# Reading a nanobody interface on holo-[acyl-carrier-protein] synthase

A tyrosine on a helix of holo-[acyl-carrier-protein] synthase offers a binder two things at once: an aromatic ring to rest against and a hydroxyl for hydrogen bonding. We compare variants of a nanobody directed at this tyrosine and the surrounding helices and strands. All structures and binding changes here are computational predictions, not experimental observations.

Target sequence: MIYGVGVDIVNIERVERILSKNKEGFVKRVLSEYEQVLFAKKGDSSTYCAKRFSAKEAFAKALGIGIGKIVSFQDLTICNNKQGNPYFIFSAKLCLYLVDKNIKKAHLSLSDEKFNAMAFVILEIEN

Starting nanobody: EVQLVESGGGLVQPGRSLTLSCAASGFTTPIPISTWYRQAPGKQRELVAFILNGDPYYADSVKGRFTISRDNAKNSIYLQMNSLRPEDTALYYCAAVMKLSPSLGSIREYWGQGTQVTVSS

Here is the predicted structure of the unmutated complex.
């Protein structure tokens, strides 16, 4: 059974401009420690940041709340498996919150084109 | 019970090398992320290196000097530290990320006691 659905679209050129003006501020606020290291290895990619930002916003929308005290940007890390499929890693507090809400599965899909990055999140509960 | 035990720390001169080991036991599933952190006196704990899907990643401050590796047969995680500097002086922690459920991702739940590395003349 679906608990919630979230989608977010982010303009990559806008993210690029933010990074050029205040890279440290964006990175510290939006990326987890793991993502900050991965970001640097990817050559400070604006597409990487746009995908992570959109994924975290889409997750918050699917949960039915905004990014803030319950779900922060640092509570979420997006990784890719060996097949390239994205998935979430949650902080301990956020993971316990999701289990308490009876959320059993979190699905993540990412896409990007020339101008935009997009994330789609489905949260499932067990009845 | 899950345990992480660090070893290999000590006092060394600048420019020398050390290898840290982390023996992991009690894990029932593969560990998706294996991590080394360090904490210098009076500073916040910082990420040093991690392995994700078999690939190593490093903080900028240690790139080219440190190498992280994992031996799955021994269930051990290693940090080879070369060209040590006084600023590398810290308590080094091993951490492992583990799934809380089959469907959800896991976070760092398990830490060792730490092993002290002191780089001084």
């Amino acid at each position: 059974m679906i608990y919630g659905v979230g989608v977010d679209i982010v303009n990559i050129e806008r993210v690029e401009r933010i990074l050029s003006k205040n890279k440290e501020g964006f990175v510290k606020r939006v990326l987890s420690e793991y993502e900050q290291v991965l970001f640097a290895k990817k050559g400070d990619s604006s597409t990487y940041c746009a995908k992570r930002f959109s994924a975290k916003e889409a997750f918050a929308k699917a949960l039915g709340i905004g990014i803030g005290k319950i779900v922060s940007f640092q509570d979420l890390t997006i990784c890719n498996n060996k097949q390239g499929n994205p998935y979430f890693i949650f902080s301990a507090k956020l993971c316990l919150y999701l289990v308490d809400k009876n959320i059993k599965k979190a699905h993540l899909s990412l896409s990007d084109e020339k101008f935009n990055a997009m994330a789609f999140v489905i949260l499932e509960i067990e009845n | 019970e899950v345990q992480l035990v660090e070893s290999g720390g000590g006092l060394v001169q600048p420019g020398r090398s050390l290898t840290l080991s982390c023996a992991a036991s009690g894990f029932t599933t593969p560990i998706p992320i294996s991590t080394w952190y360090r904490q210098a006196p009076g500073k916040q704990r910082e990420l040093v290196a991690f392995i994700l899907n078999g690939d190593p990643y490093y903080a900028d401050s240690v790139k080219g000097r440190f190498t992280i590796s994992r031996d799955n047969a021994k269930n051990s995680i290693y940090l080879q530290m070369n060209s040590l500097r006084p600023e590398d002086t810290a308590l080094y922690y091993c951490a492992a990320v583990m799934k809380l459920s089959p469907s959800l991702g896991s976070i760092r739940e398990y830490w060792g006691q730490g092993t002290q590395v002191t780089v001084s003349s």

Numbering runs sequentially along each chain and follows no antibody scheme. The tyrosine is the target's Tyr34, initially met by the nanobody's Ile33, Thr35, Leu47 and Phe50. The nanobody's three variable loops are CDR1, CDR2 and CDR3. Each trial makes one substitution in the working design, meaning the best design so far, and is judged against it.

## 1. Asn53Gly

Asn53, in CDR2, hydrogen-bonds to the backbone of the target's Asn80 and touches its Lys82. Under Asn53Gly, predicted binding is worse, and asparagine stays.

The variant cannot be placed reliably on the target, so its contacts are unknown. Glycine has no side chain to make the hydrogen bond, and it may also loosen the loop.

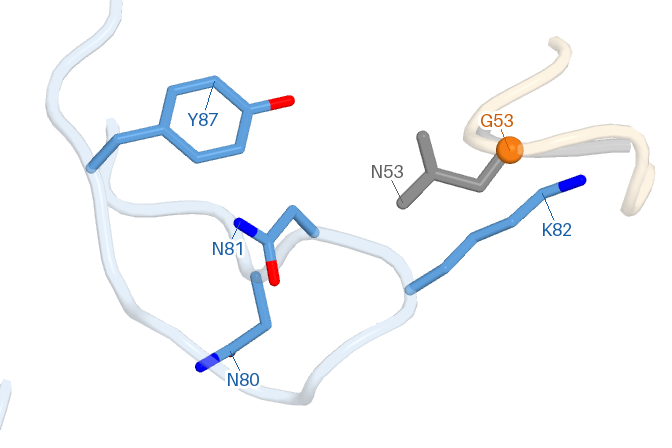
Asn53Gly near target Asn80, Asn81, Lys82 and Tyr87, with the old side chain gray, the new residue orange and the target's residues blue. These views use one predicted model apiece and draw its polar contacts as dashes; the description keeps to bonds found in a majority of the models.

## 2. Tyr57Leu

Tyr57, also in CDR2, lies against Leu38 and Lys41 on a target helix. The predicted affinity conferred by Tyr57Leu trails that of the working design by a wide margin, so tyrosine remains.

No dependable structure of the complex emerges. Leucine is hydrophobic, but probably lacks the reach and flat face needed to cover both target side chains.

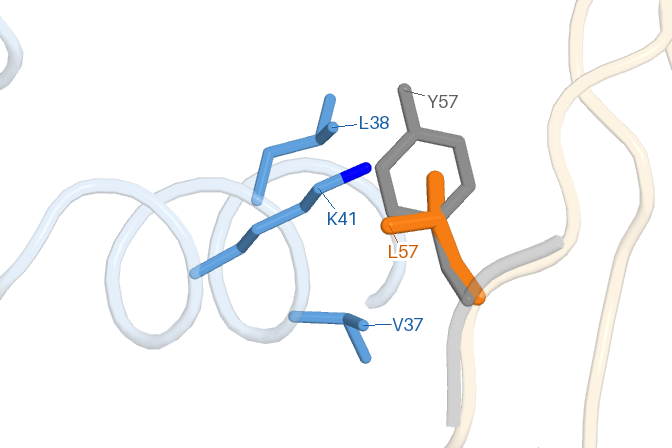
Tyr57Leu beside target Val37, Leu38 and Lys41.

## 3. Phe50Arg

Phe50 of CDR2 rests on the target's Tyr34, Val37 and Leu38. Assessed against the target, the Phe50Arg variant is predicted to bind far less strongly than the working design and is set aside.

Its position on the target is uncertain. A likely problem is that arginine brings a charge, costly to remove from water, onto a largely nonpolar patch.

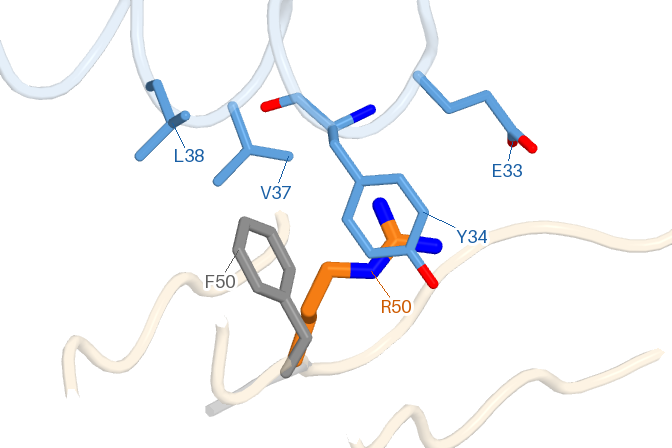
Phe50Arg, with the variant superimposed on the earlier design's pose, near target Glu33, Tyr34, Val37 and Leu38.

## 4. Phe50Ile

Here a branched hydrocarbon replaces the ring that covers the target's Tyr34, Val37 and Leu38. Applied to the working design, Phe50Ile strongly disfavors modelled binding and is not kept.

The new contacts cannot be assigned with confidence. Since isoleucine is also nonpolar, we can infer that hydrophobicity alone is insufficient and that size or shape matters.

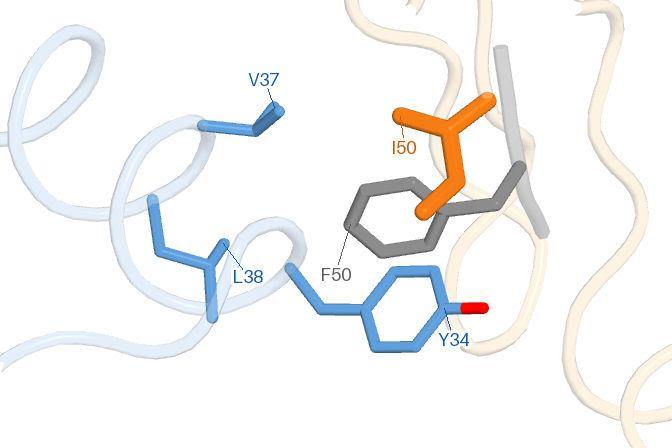
Phe50Ile beside target Tyr34, Val37 and Leu38.

## 5. Leu100Trp

Leu100, in CDR3, touches Cys95 on another target helix. In silico, the Leu100Trp variant's affinity is about on par with that of the working design, which keeps leucine.

Tryptophan retains the contact with target Cys95 and reaches Val99 as well. Nearby, the nanobody's Leu104 gains a contact with target Ile103 and a backbone-to-backbone hydrogen bond with target Lys104. These additions bring no clear predicted benefit, and the contacts do not explain why.

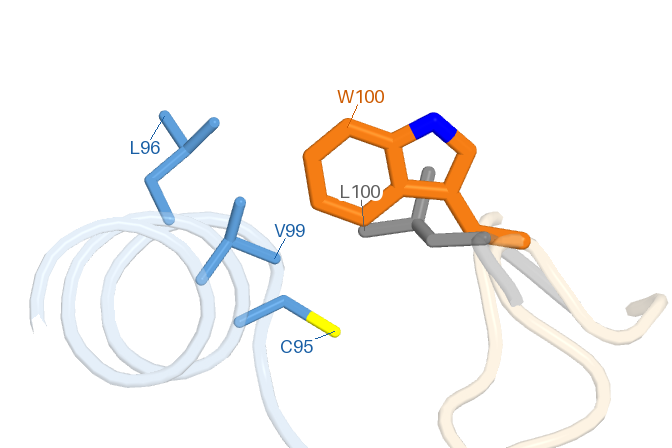
Leu100Trp beside target Cys95, Leu96 and Val99.

## 6. Tyr57Asp

A short acidic side chain now replaces the CDR2 tyrosine that spans target Leu38 and Lys41. Under Tyr57Asp, computed binding is far worse, and the substitution is dropped.

One might imagine a salt bridge to the lysine, but there is no reliable structure to support it. Aspartate probably gives up the ring's packing while placing a charge beside the target's nonpolar Leu38.

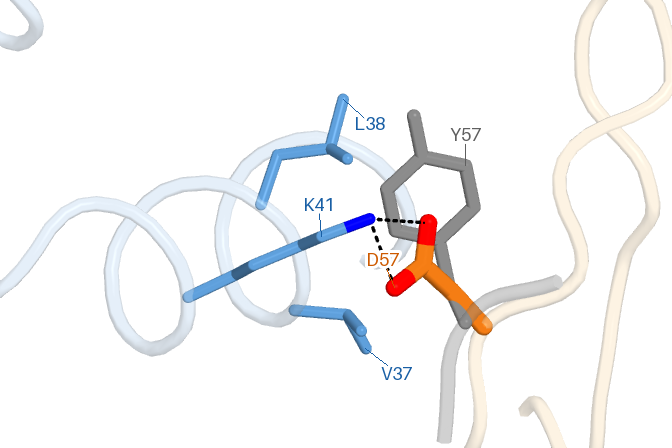
Tyr57Asp beside target Val37, Leu38 and Lys41.

## 7. Phe50Thr

Threonine brings a small, partly polar side chain to the CDR2 position facing target Tyr34, Val37 and Leu38. The modelled affinity conferred by Phe50Thr falls far short of the working design's, so phenylalanine stays.

The bound arrangement is unresolved. Threonine is presumably too short to cover the patch, and its hydroxyl is a poor match for valine and leucine.

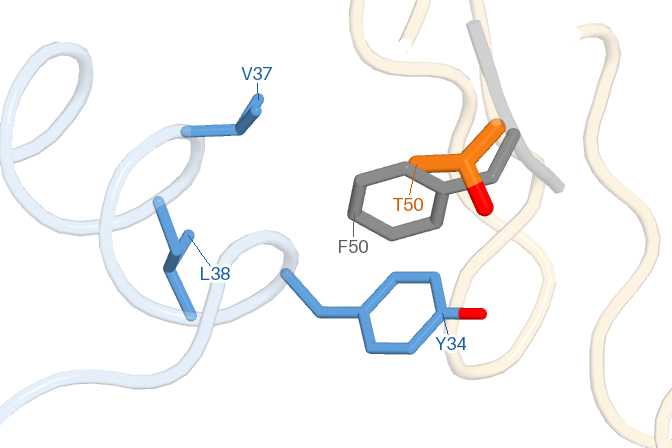
Phe50Thr beside target Tyr34, Val37 and Leu38.

## 8. Leu52Phe

Leu52 of CDR2 bridges Leu38 on a target helix and Cys79 on a target strand. Applied to the working design, Leu52Phe heavily disfavors predicted binding, and leucine is retained.

No trustworthy placement is found for this variant. The space between helix and strand may accommodate leucine but not a larger, rigid ring.

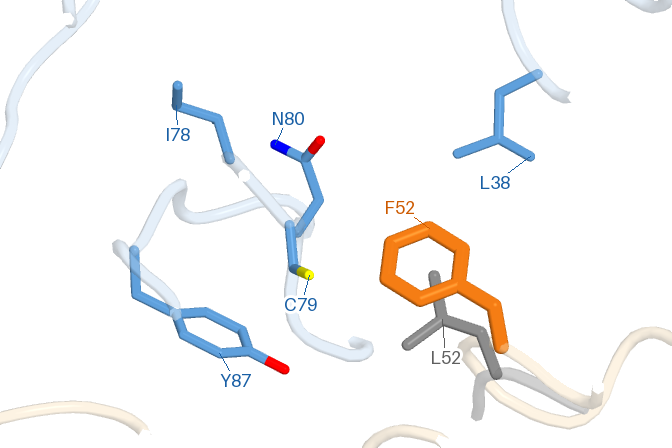
Leu52Phe among target Leu38, Ile78, Cys79, Asn80 and Tyr87.

## 9. Ser103Gln

Ser103, in CDR3, sits against the target's Lys105. When its binding is computed, the Ser103Gln variant binds about as strongly as the working design, which keeps serine.

Glutamine only grazes the target's Lys104 and Lys105. Exchanging one neutral polar side chain for another probably matters little where contact is so light.

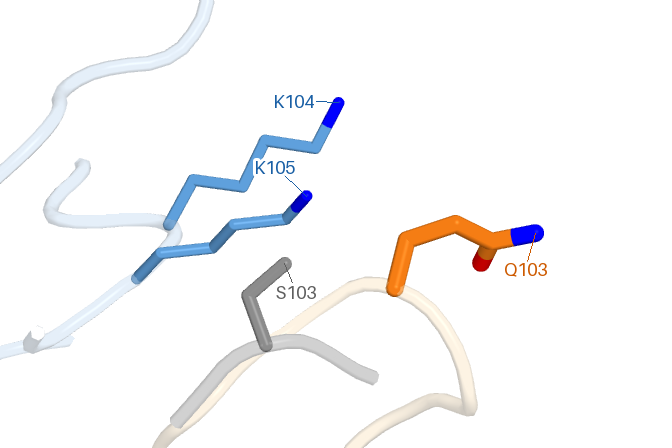
Ser103Gln, with the old nanobody superimposed on the new pose, near target Lys104 and Lys105.

## 10. Tyr57Pro

Proline takes the place of the CDR2 ring lying along target Leu38 and Lys41. In silico, the Tyr57Pro variant's affinity declines sharply relative to the working design, and it is discarded.

The complex is too uncertain to read contacts from. Proline may distort the backbone, but it also shares a simpler defect with leucine and aspartate: it lacks tyrosine's long aromatic side chain.

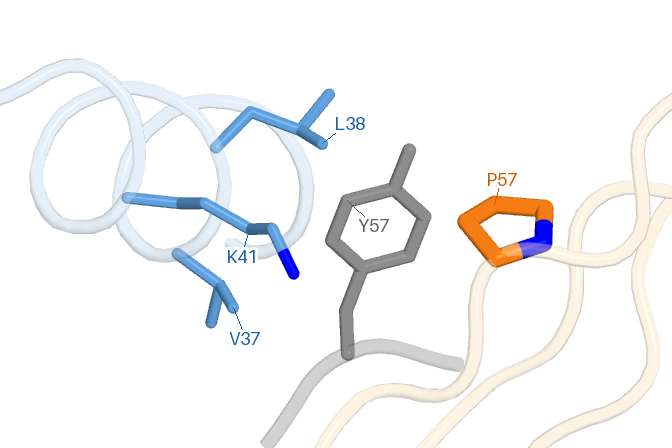
Tyr57Pro, with the variant superimposed on the earlier design's pose, near target Val37, Leu38 and Lys41.

## 11. Leu104Ile

The nanobody's Leu104, in CDR3, touches the target's strand residues Phe90 and Lys104. Under Leu104Ile, predicted binding is better, and this variant becomes the working design.

Isoleucine touches target Leu98 instead of Phe90. It stays against target Lys104 and forms a backbone-to-backbone hydrogen bond with it. Isoleucine branches close to the backbone and tends to favor extended conformations, which may help the loop align with the strand. That hydrogen bond also appears in trial 5 without a clear gain, so it is unlikely to be the whole explanation.

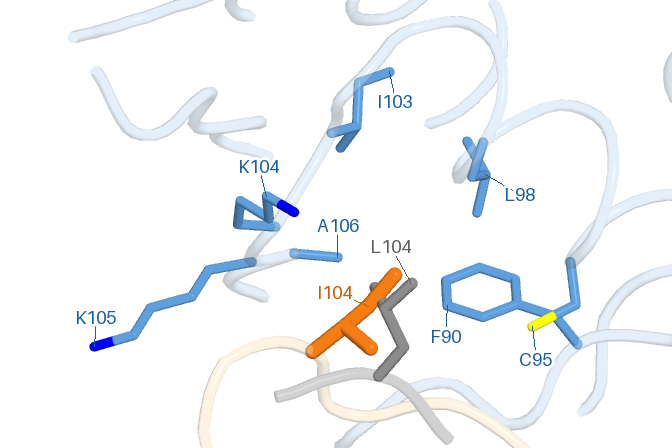
Leu104Ile among target Phe90, Cys95, Leu98, Ile103, Lys104, Lys105 and Ala106.

## 12. Phe50Ile

This substitution is now made with Ile104 present in the nanobody, while Phe50 still covers target Tyr34, Val37 and Leu38. The computed affinity conferred by Phe50Ile lags far behind that of the working design, which is left unchanged.

As in trial 4, the variant has no reliable placement. The change in CDR3 apparently does not relieve the need for this ring in CDR2.

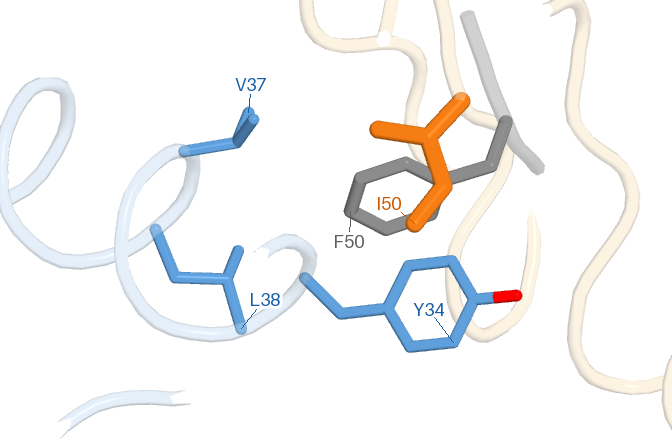
Phe50Ile near target Tyr34, Val37 and Leu38.

## 13. Phe50Trp

Tryptophan offers a larger aromatic surface where Phe50 meets target Tyr34, Val37 and Leu38. Assessed against the target, the Phe50Trp variant is expected to bind far less strongly than the working design and is not adopted.

Its contacts remain uncertain. Aromatic character alone seems insufficient, perhaps because the fused rings are too bulky for the available space.

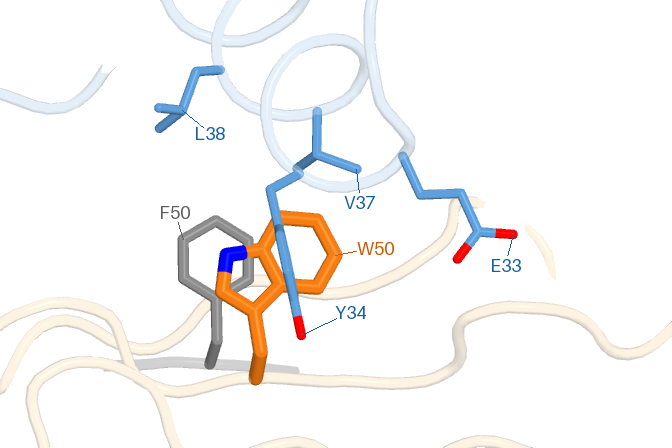
Phe50Trp beside target Glu33, Tyr34, Val37 and Leu38.

## 14. Ser106Leu

Ser106, in CDR3, makes only glancing contact with the target's Phe90. Applied to the working design, Ser106Leu strongly favors predicted binding and is carried forward alongside Ile104.

Leucine nestles among the target's Phe90, Cys95, Leu98, Ile103, Lys104 and Lys105. On either side, the nanobody gains backbone-to-backbone hydrogen bonds, from Gly105 to target Lys104 and from Ile107 to target Phe90. Its Leu100 picks up contact with target Cys95, as in the starting design, while its Ile33 loses contact with target Ile89. Leucine probably fills a hydrophobic pocket that serine leaves vacant, steadying the neighboring backbone as it does so.

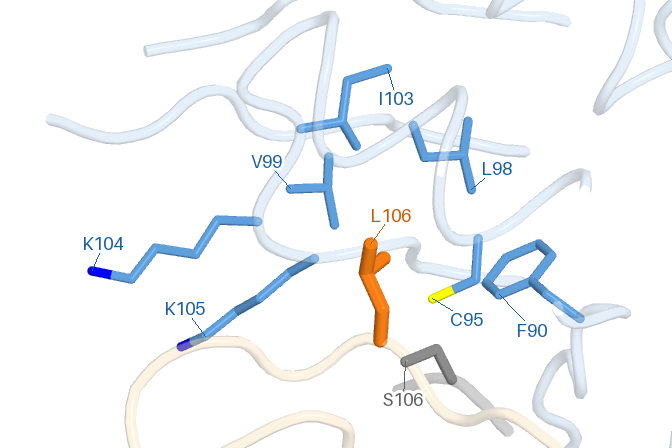
Ser106Leu among target Phe90, Cys95, Leu98, Val99, Ile103, Lys104 and Lys105.

## 15. Phe50Val

Valine puts a small hydrocarbon in place of the CDR2 ring on target Tyr34, Val37 and Leu38. In silico, the Phe50Val variant's affinity drops steeply relative to the working design, so phenylalanine remains.

Valine reaches only Tyr34 of that patch. In the nanobody framework, Tyr37 gains contact with target Glu33, while Leu47 gains contact with target Val37 and loses a backbone hydrogen bond to target Glu33. These adjustments apparently cannot replace the coverage that phenylalanine provides.

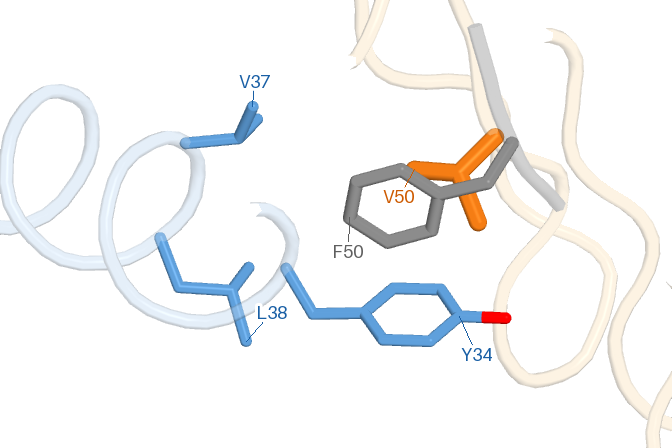
Phe50Val beside target Tyr34, Val37 and Leu38.

## The resulting design

The best design of the series carries Leu104Ile and Ser106Leu. It is predicted to bind far better than the starting nanobody, and its interface is modelled with confidence.

Final sequence: EVQLVESGGGLVQPGRSLTLSCAASGFTTPIPISTWYRQAPGKQRELVAFILNGDPYYADSVKGRFTISRDNAKNSIYLQMNSLRPEDTALYYCAAVMKLSPSIGLIREYWGQGTQVTVSS

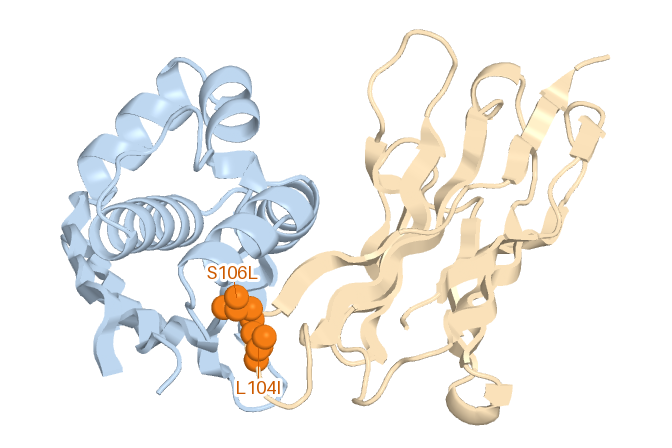
The whole final complex, with the target pale blue, the nanobody pale orange and the side chains that differ from the start as orange spheres.

## What this target wants from a binder

Along the target helix bearing Tyr34, the predictions favor closely fitted CDR2 side chains: phenylalanine at 50, leucine at 52 and tyrosine at 57. Asparagine at 53 adds a hydrogen bond to a neighboring target strand. The nanobody's Thr35 and Glu109 hydrogen-bond to target Tyr34 in the final model, though no trial tests them.

In CDR3, the predictions favor isoleucine at 104 and especially leucine at 106, where a hydrophobic side chain occupies the pocket around target Phe90 and Leu98 while the adjacent backbone pairs with the target's strands. The larger residues tried at nanobody positions 100 and 103 offer no clear advantage.

The changes to avoid, by these predictions, are removing the side chain at nanobody position 53, giving up the ring at 57 and introducing one at 52. At 50, smaller, charged and bulkier replacements all fare much worse, which suggests that this patch selects for shape as well as hydrophobicity.